# Substitutions in a nanobody designed against D-aminoacyl-tRNA deacylase

The target, a bacterial D-aminoacyl-tRNA deacylase: MRAVVQRVLQASVAIDGAVHGAIDGGLLVYLGVGKGDGPKESEWLLGKLLGLRIFANAEGKMDRSVLDVGGALLLVSQFTLYGDLKKGLRPSFEGAMEPALARASYDDFVTRARQRIRVETGVFAADMRVSSVNDGPVTIWIDSEKSAGMSR

The starting nanobody: EVQLLESGGGEVQPGGSLRLSCAASGFTISEAAMSWYRQAPGKQREWVSTIRPDGTTHYAESVKGRFTISRDNAKNTLYLQMSSLRAEDTAVYYCAKPTDSKNGDLDDLFSWGQGTLVTVKP

Predicted structure:
């Protein structure tokens, strides 16, 4: 499971010219579901997102989580995080989970996240316009397959 | 030492109101993002509402317009004013403060109180 995570002052998703989901502070999360991903990967990644210490404390140091600041998640499905350019300039997406299964995994991730924090979303596989103000900037790449210590 | 003590739960008729309180000690409540969670019998704990240090509030869709989170900084106390209560609001209500968890374990992300039971009669 892969994510690109951005600390944002604000972020929104528009579909057909209308805002579908918006946050006024927290994390914009582009979420990609890979082949073989399941609840274990979802729980691991969600724990990392909620515990990630990239918000400033009173001294301006990155020492606070999205939970510490009372922020929200904007979760956007993004299978293109599995883009592979090894064979040319047209990306291959062979590592991405099949769309129907990816939708189910994404929906499960959203359900799990809403048990712990305010969550706004896009729409899976929709043509989305994502707007954000990256606060920093701060951008973190997370890959569950390349992380040691994925716990139960 | 962080301590959170919830009170104000009880039995209520549908359409009734309750005010929950959470007395906090070991930290300054206005410096933390404080939240209410609830757990219905046989279900997982779910987020209800958050108040940020700057006073901005957010609510789960299921409680918007019926519940109001607030705090009294002089008493170091968090509140949840609940109105228009429904049977589905029956749960143990917890206040929560984020922790300094270093492992990203979902069970260690918050300091929890003991909870207070709200029962809305069918």
């Amino acid at each position: 499971m892969r994510a690109v995570v951005q600390r944002v002052l604000q972020a929104s998703v528009a579909i057909d010219g209308a805002v579908h989901g918006a946050i006024d502070g927290g994390l914009l999360v582009y979420l990609g579901v890979g082949k073989g991903d399941g609840p274990k990967e979802s729980e691991w990644l969600l724990g990392k997102l909620l515990g990630l210490r990239i918000f400033a404390n009173a001294e301006g140091k990155m020492d606070r989580s999205v939970l510490d600041v009372g922020g929200a998640l904007l979760l956007v499905s993004q299978f293109t995080l599995y883009g592979d350019l090894k064979k040319g300039l047209r990306p291959s997406f062979e590592g991405a989970m099949e769309p129907a299964l990816a939708r189910a995994s994404y929906d499960d991730f959203v359900t799990r996240a809403r048990q712990r924090i305010r969550v706004e979303t896009g729409v899976f596989a929709a043509d989305m316009r994502v707007s954000s103000v990256n606060d920093g900037p701060v951008t973190i790449w997370i890959d569950s397959e390349k992380s040691a210590g994925m716990s139960r | 030492e962080v301590q959170l003590l919830e009170s104000g739960g009880g039995e209520v008729q549908p359409g009734g109101s309750l005010r929950l309180s959470c007395a906090a000690s070991g930290f300054t409540i206005s410096e933390a993002a404080m939240s209410w969670y609830r757990q219905a019998p046989g279900k997982q704990r779910e987020w209800v509402s958050t108040i940020r240090p700057d006073g901005t509030t957010h609510y789960a869709e299921s409680v918007k317009g019926r519940f109001t989170i607030s705090r009294d900084n002089a008493k170091n106390t968090l509140y949840l004013q609940m109105s228009s209560l429904r049977a589905e609001d029956t749960a143990v209500y917890y206040c929560a403060k984020p922790t300094d968890s270093k492992n990203g374990d979902l069970d260690d992300l918050f300091s929890w109180g003991q909870g207070t039971l709200v029962t809305v009669k069918p």

Numbering is sequential along each chain and follows no antibody scheme. The binder's framework lies against target residues Gln115 to Arg118, its CDR2 loop reaches target Asp24 and Gly70, and its CDR3 loop covers a helical patch around target Leu46, Leu50 and Leu67.

All structures and outcomes here are predicted rather than measured, so real binding may differ. Each candidate is made from, and compared with, the best design so far, called the template.

## Candidate 1

With arginine in place of His58 and isoleucine in place of Pro98, is the binder predicted to hold on any differently?

Result: Yes, it loses much of its predicted hold. In the template, His58 hydrogen-bonds to target Arg118, and Pro98 rests against target Leu67 and Asp68. The candidate cannot be placed reliably. Repulsion between arginines or a poor isoleucine fit could each contribute.

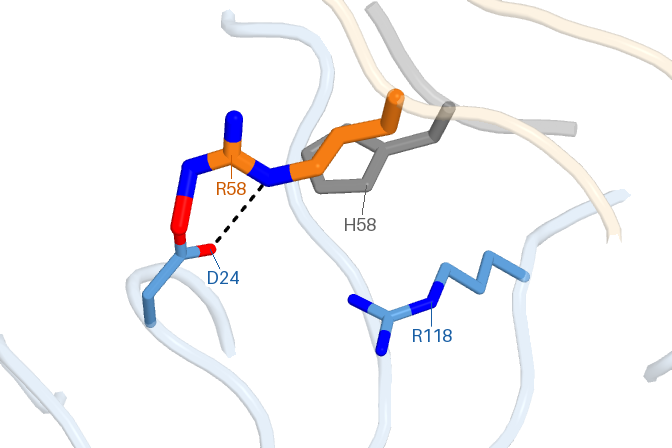
Arginine (orange) in place of binder His58 (gray), with target Asp24 and Arg118 (blue). Here and below, any dashes link polar atoms that lie close in one sampled model; the text goes by what most predictions agree on, which may be fewer bonds.

## Candidate 2

What is the expected effect of phenylalanine in place of His58 and asparagine in place of Asp105?

Result: They are expected to enhance binding, and this becomes the template. Phe58 gives up the hydrogen bond but lies against both target Asp24 and Arg118. CDR3 position 105 has no steady contact before or after. The ring's packing may help, though neither substitution is tested alone.

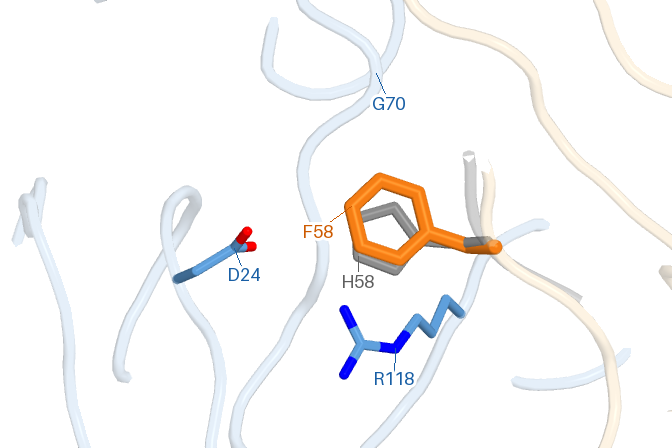
Phenylalanine in place of His58, with target Asp24, Gly70 and Arg118.

## Candidate 3

Is predicted binding worse with lysine in place of Arg52?

Result: Yes, it is predicted to bind worse. Lysine keeps this CDR2 position's salt bridge to target Asp24 and its packing against target Gly70, but loses the hydrogen bond to that glycine's backbone. Arginine's branched tip may serve both partners more easily here.

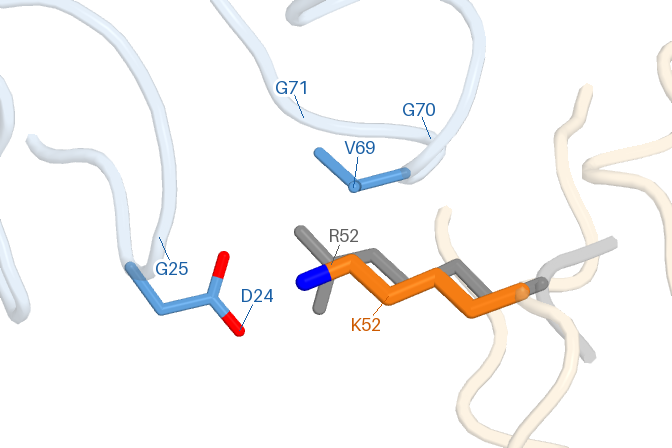
Lysine in place of Arg52, with target Asp24 and Gly70.

## Candidate 4

Does the binder gain or lose predicted affinity with proline in place of Leu109?

Result: It loses a great deal of predicted affinity. Leu109 in CDR3 nestles against target Leu50 and Leu67, and with proline no dependable complex emerges. Proline probably covers these hydrophobic residues poorly and may distort the loop.

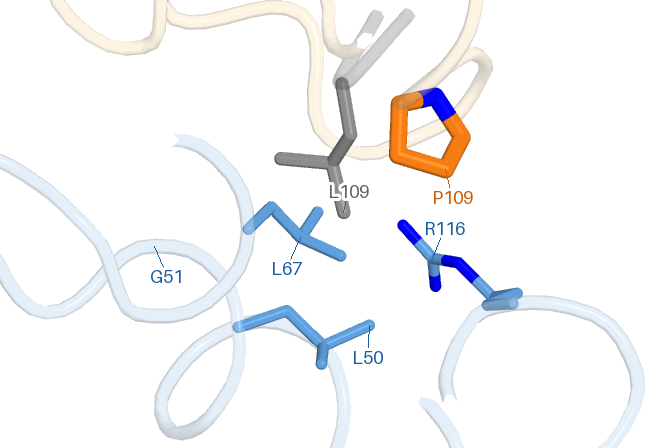
Proline in place of Leu109, with target Leu50 and Leu67.

## Candidate 5

Do tyrosine in place of Arg52 and isoleucine in place of Phe110 make the modelled binder stick better?

Result: No, modelled binding is far worse, and the binder's position becomes uncertain. Tyrosine cannot supply the charge that pairs with target Asp24, while isoleucine replaces a CDR3 ring that leans on target Leu67. Either could be responsible.

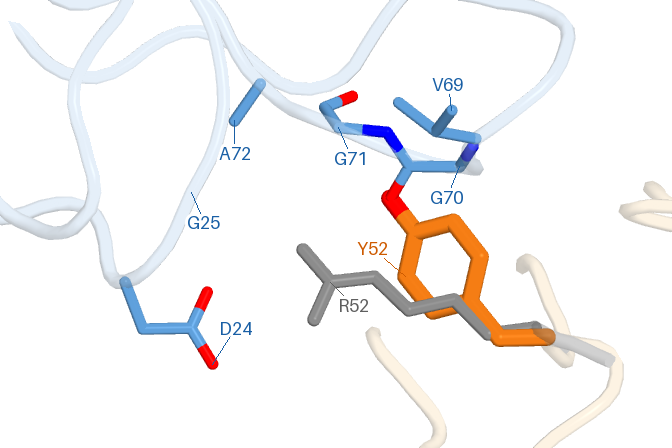
Tyrosine in place of Arg52, overlaid on the template's pose, with target Asp24 and Gly70.

## Candidate 6

Could threonine in place of Met34 and leucine in place of Phe58 cost the binder some predicted grip?

Result: No, the predicted grip tightens, and both are carried forward. CDR1 position 34 has no lasting target contact with either side chain. Leu58 only brushes target Gly70, giving up the ring's packing against target Asp24 and Arg118. These contacts do not explain the gain.

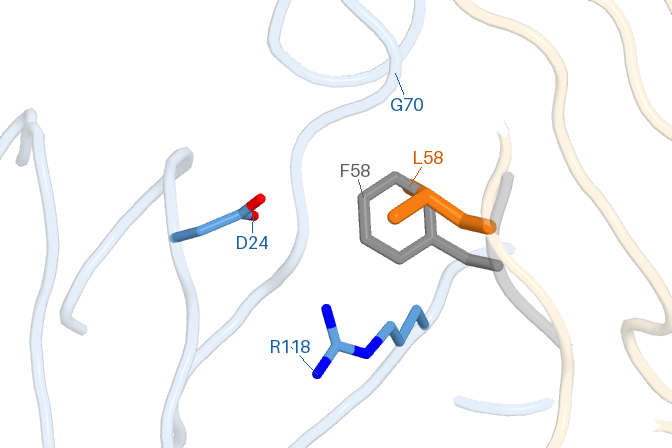
Leucine in place of Phe58, with target Asp24, Gly70 and Arg118.

## Candidate 7

If we put serine in place of Arg52 and tyrosine in place of Asp100, does the computed hold change?

Result: Yes, the computed hold is far weaker, with no trustworthy placement. Serine is short and uncharged, so it probably cannot link target Asp24 and Gly70 as arginine does. Asp100 in CDR3 hydrogen-bonds through its backbone to target Arg53, and tyrosine's share in the loss is unknown.

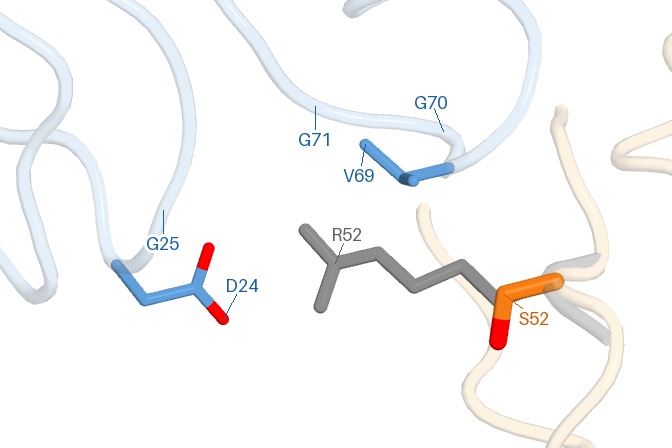
Serine in place of Arg52, overlaid on the template's pose, with target Asp24 and Gly70.

## Candidate 8

On the current template, what is expected of lysine in place of Arg52?

Result: It is expected to have little effect on binding, and the template stays. Lysine still touches target Gly70 but lacks both the hydrogen bond to it and the salt bridge to target Asp24. The contacts leave unexplained why it costs less than in candidate 3; the different residues at binder positions 34 and 58 may matter.

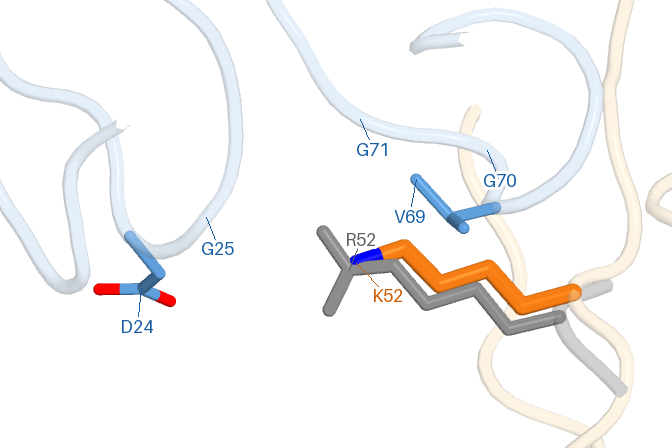
Lysine in place of Arg52, with target Asp24, Val69 and Gly70.

## Candidate 9

Is this a worse predicted binder with asparagine in place of Glu31 and leucine in place of Pro53?

Result: Yes, predicted binding is worse. CDR1 position 31 keeps its backbone hydrogen bond to target Arg64. Leu53 grazes target Arg64 and Asp68, as proline does, but no longer Val69. So small a change explains little, though proline's stiffness may help shape CDR2.

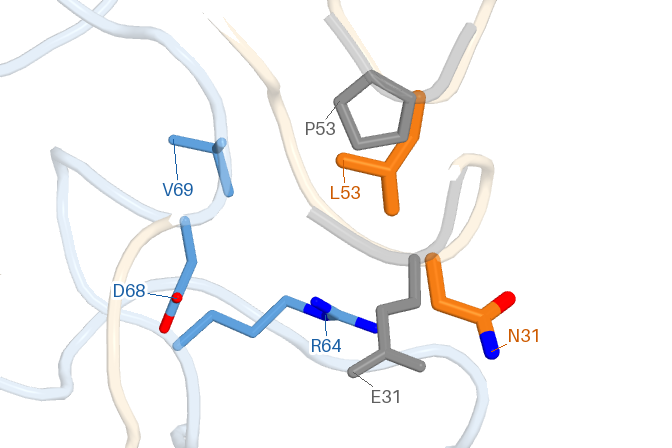
Leucine in place of Pro53 and asparagine in place of Glu31, with target Arg64, Asp68 and Val69.

## Candidate 10

Is computed affinity gained or lost with isoleucine in place of Arg52?

Result: Computed affinity falls sharply, and the binder finds no convincing position. Isoleucine's side chain can form neither the salt bridge to target Asp24 nor the hydrogen bond to target Gly70. Lysine's milder outcomes suggest that a long, positive side chain suits this spot.

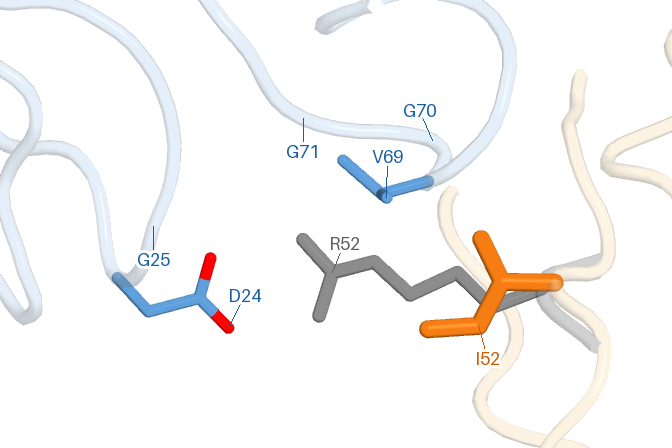
Isoleucine in place of Arg52, overlaid on the template's pose, with target Asp24 and Gly70.

## Candidate 11

Is the binder expected to stick better with serine in place of Arg52 and glutamine in place of Leu106?

Result: No, expected binding is much worse, and the complex is too uncertain to read. Leu106 in CDR3 sits against target Glu43, Leu46, Gly47 and Arg116. Polar glutamine may suit that niche poorly, but losing binder Arg52 could be enough.

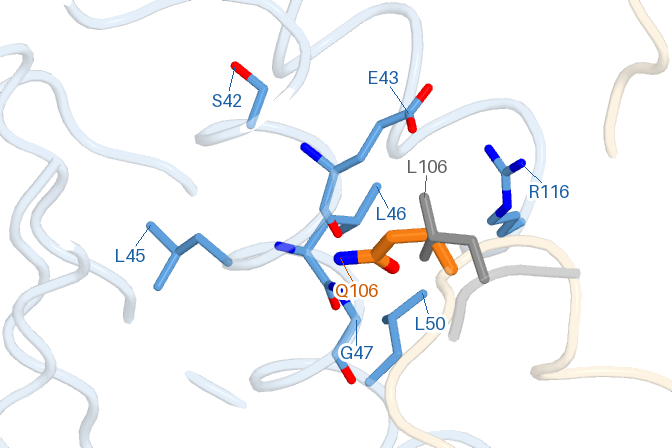
Glutamine in place of Leu106, overlaid on the template's pose, with target Glu43, Leu46, Gly47 and Arg116.

## Candidate 12

Could isoleucine in place of Pro98, on its own, cost some modelled grip?

Result: Yes, the modelled grip loosens greatly. Isoleucine still meets target Leu67 but loses target Asp68, and binder Leu109 also comes away from Leu67. Proline's compact ring probably sets how CDR3 lies here. This substitution could therefore account for candidate 1 without any charge repulsion.

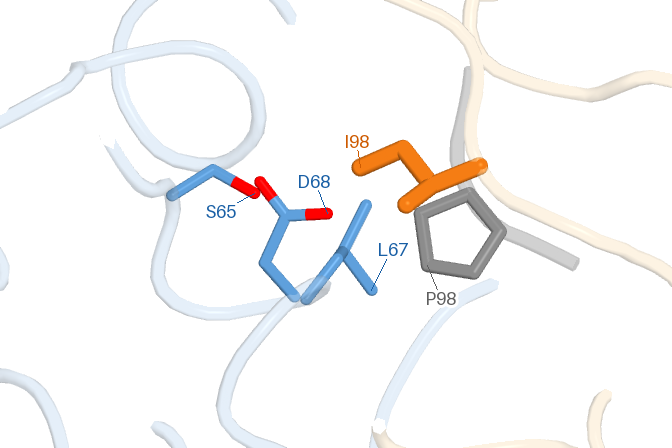
Isoleucine in place of Pro98, with target Ser65, Leu67 and Asp68.

## Candidate 13

With leucine in place of Pro98 and isoleucine in place of Asn103, is the predicted hold any different?

Result: Yes, the predicted hold weakens severely, leaving no reliable arrangement. Asn103 in CDR3 only skims target Lys48, so the likelier cause is losing proline's fit against target Leu67 and Asp68, though the two are not separated.

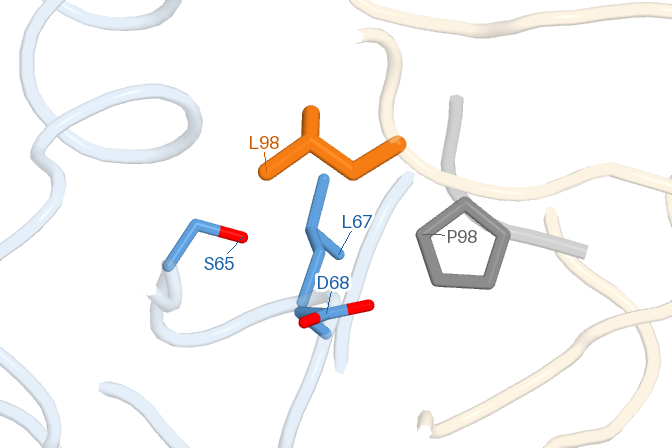
Leucine in place of Pro98, with target Ser65, Leu67 and Asp68.

## Candidate 14

What effect is expected from tyrosine in place of Pro98 and tryptophan in place of Phe110?

Result: They are expected to diminish binding greatly. Both original residues touch target Leu67, and two larger rings may crowd it. With the candidate's placement in doubt, that remains an inference.

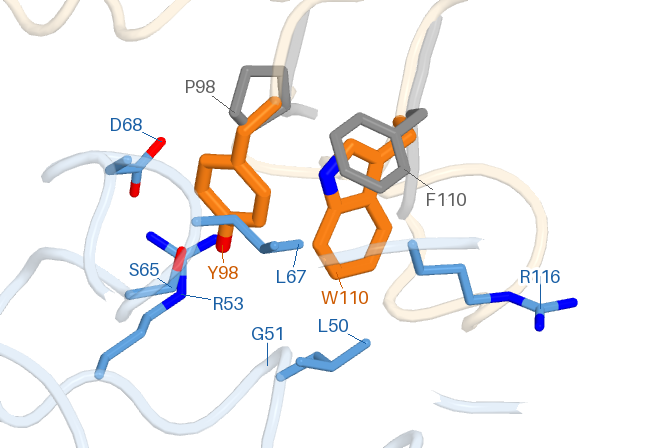
Tyrosine in place of Pro98 and tryptophan in place of Phe110, overlaid on the template's pose, with target Leu50, Leu67 and Asp68.

## Candidate 15

Is predicted binding worse with alanine in place of Phe110?

Result: No, it is predicted to bind far better, and this becomes the template. Alanine makes no steady target contact, and binder Leu109 also leaves target Leu67. However, binder Arg45 and Arg52 gain hydrogen bonds to the backbones of target Gln115 and Val69 respectively, and binder Asp107 gains a salt bridge to target Arg116. Removing the ring may let the binder settle where these polar contacts can form.

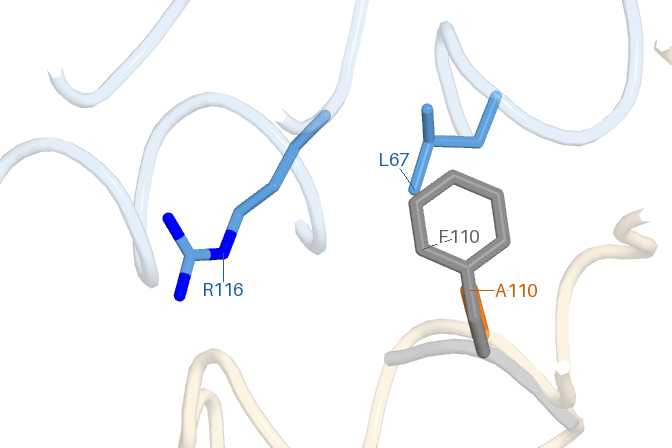
Alanine in place of Phe110, with target Leu67 and Arg116.

## Candidate 16

Does the binder gain or lose modelled affinity with serine in place of Gly104 and phenylalanine in place of Leu106?

Result: It loses modelled affinity. Ser104 loses glycine's light touch on target Gly47 and Lys48. Phe106 lies against those two but gives up target Glu43, Leu46 and Arg116, and binder Asp107 loses its salt bridge. The ring may be too bulky for leucine's niche, or serine may reshape the loop.

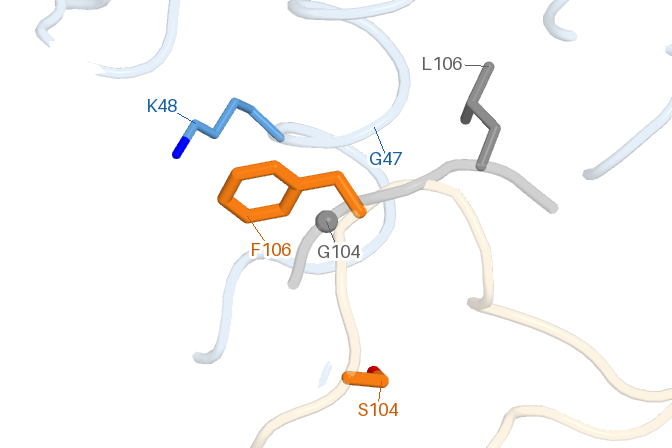
Phenylalanine in place of Leu106 and serine in place of Gly104, with the template overlaid on the new pose beside target Gly47 and Lys48.

## Candidate 17

Is glycine in place of Asp100 predicted to make the binder stick better?

Result: No, predicted binding stays roughly where it is, and the template keeps Asp100. The hydrogen bond to target Arg53 survives because it comes from the binder's backbone, which probably explains why the side chain matters little.

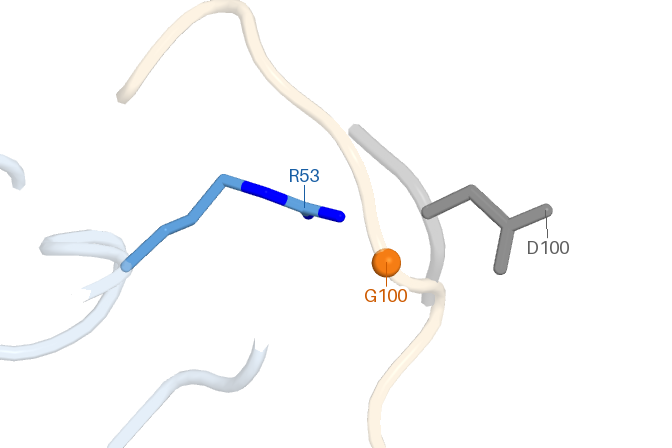
Glycine in place of Asp100, with target Arg53.

## The final design

Candidate 15 is the best overall, predicted to bind far better than the start. It carries threonine in place of Met34, leucine in place of His58, asparagine in place of Asp105 and alanine in place of Phe110.

Its sequence: EVQLLESGGGEVQPGGSLRLSCAASGFTISEAATSWYRQAPGKQREWVSTIRPDGTTLYAESVKGRFTISRDNAKNTLYLQMSSLRAEDTAVYYCAKPTDSKNGNLDDLASWGQGTLVTVKP

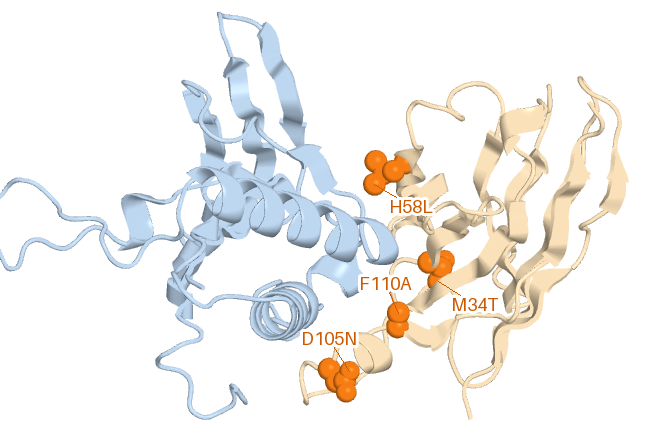
The final complex, with the target pale blue, the binder pale orange and side chains that differ from the start as orange spheres.

## What this target wants from a binder

The predictions favor a hydrophobic CDR3 patch flanked by polar contacts. In CDR3 they prefer proline at 98 against target Leu67 and Asp68, leucine at 109 against target Leu50, and probably leucine at 106 beside target Leu46. On one flank, they favor a long, positive side chain at binder position 52, preferably arginine, for target Asp24 and the backbone of Val69 and Gly70. On the other, binder Asp107 pairs with target Arg116, while framework Tyr37, Gln44, Arg45 and Trp47 meet target Gln115 to Arg118, though no candidate varies these binder residues.

The predictions also favor a small side chain at binder position 110 and accept leucine at 58 and glycine at 100. They argue against uncharged residues at 52, bulkier replacements for Pro98, proline at 109 and a large ring at 110, even though that ring touches the target.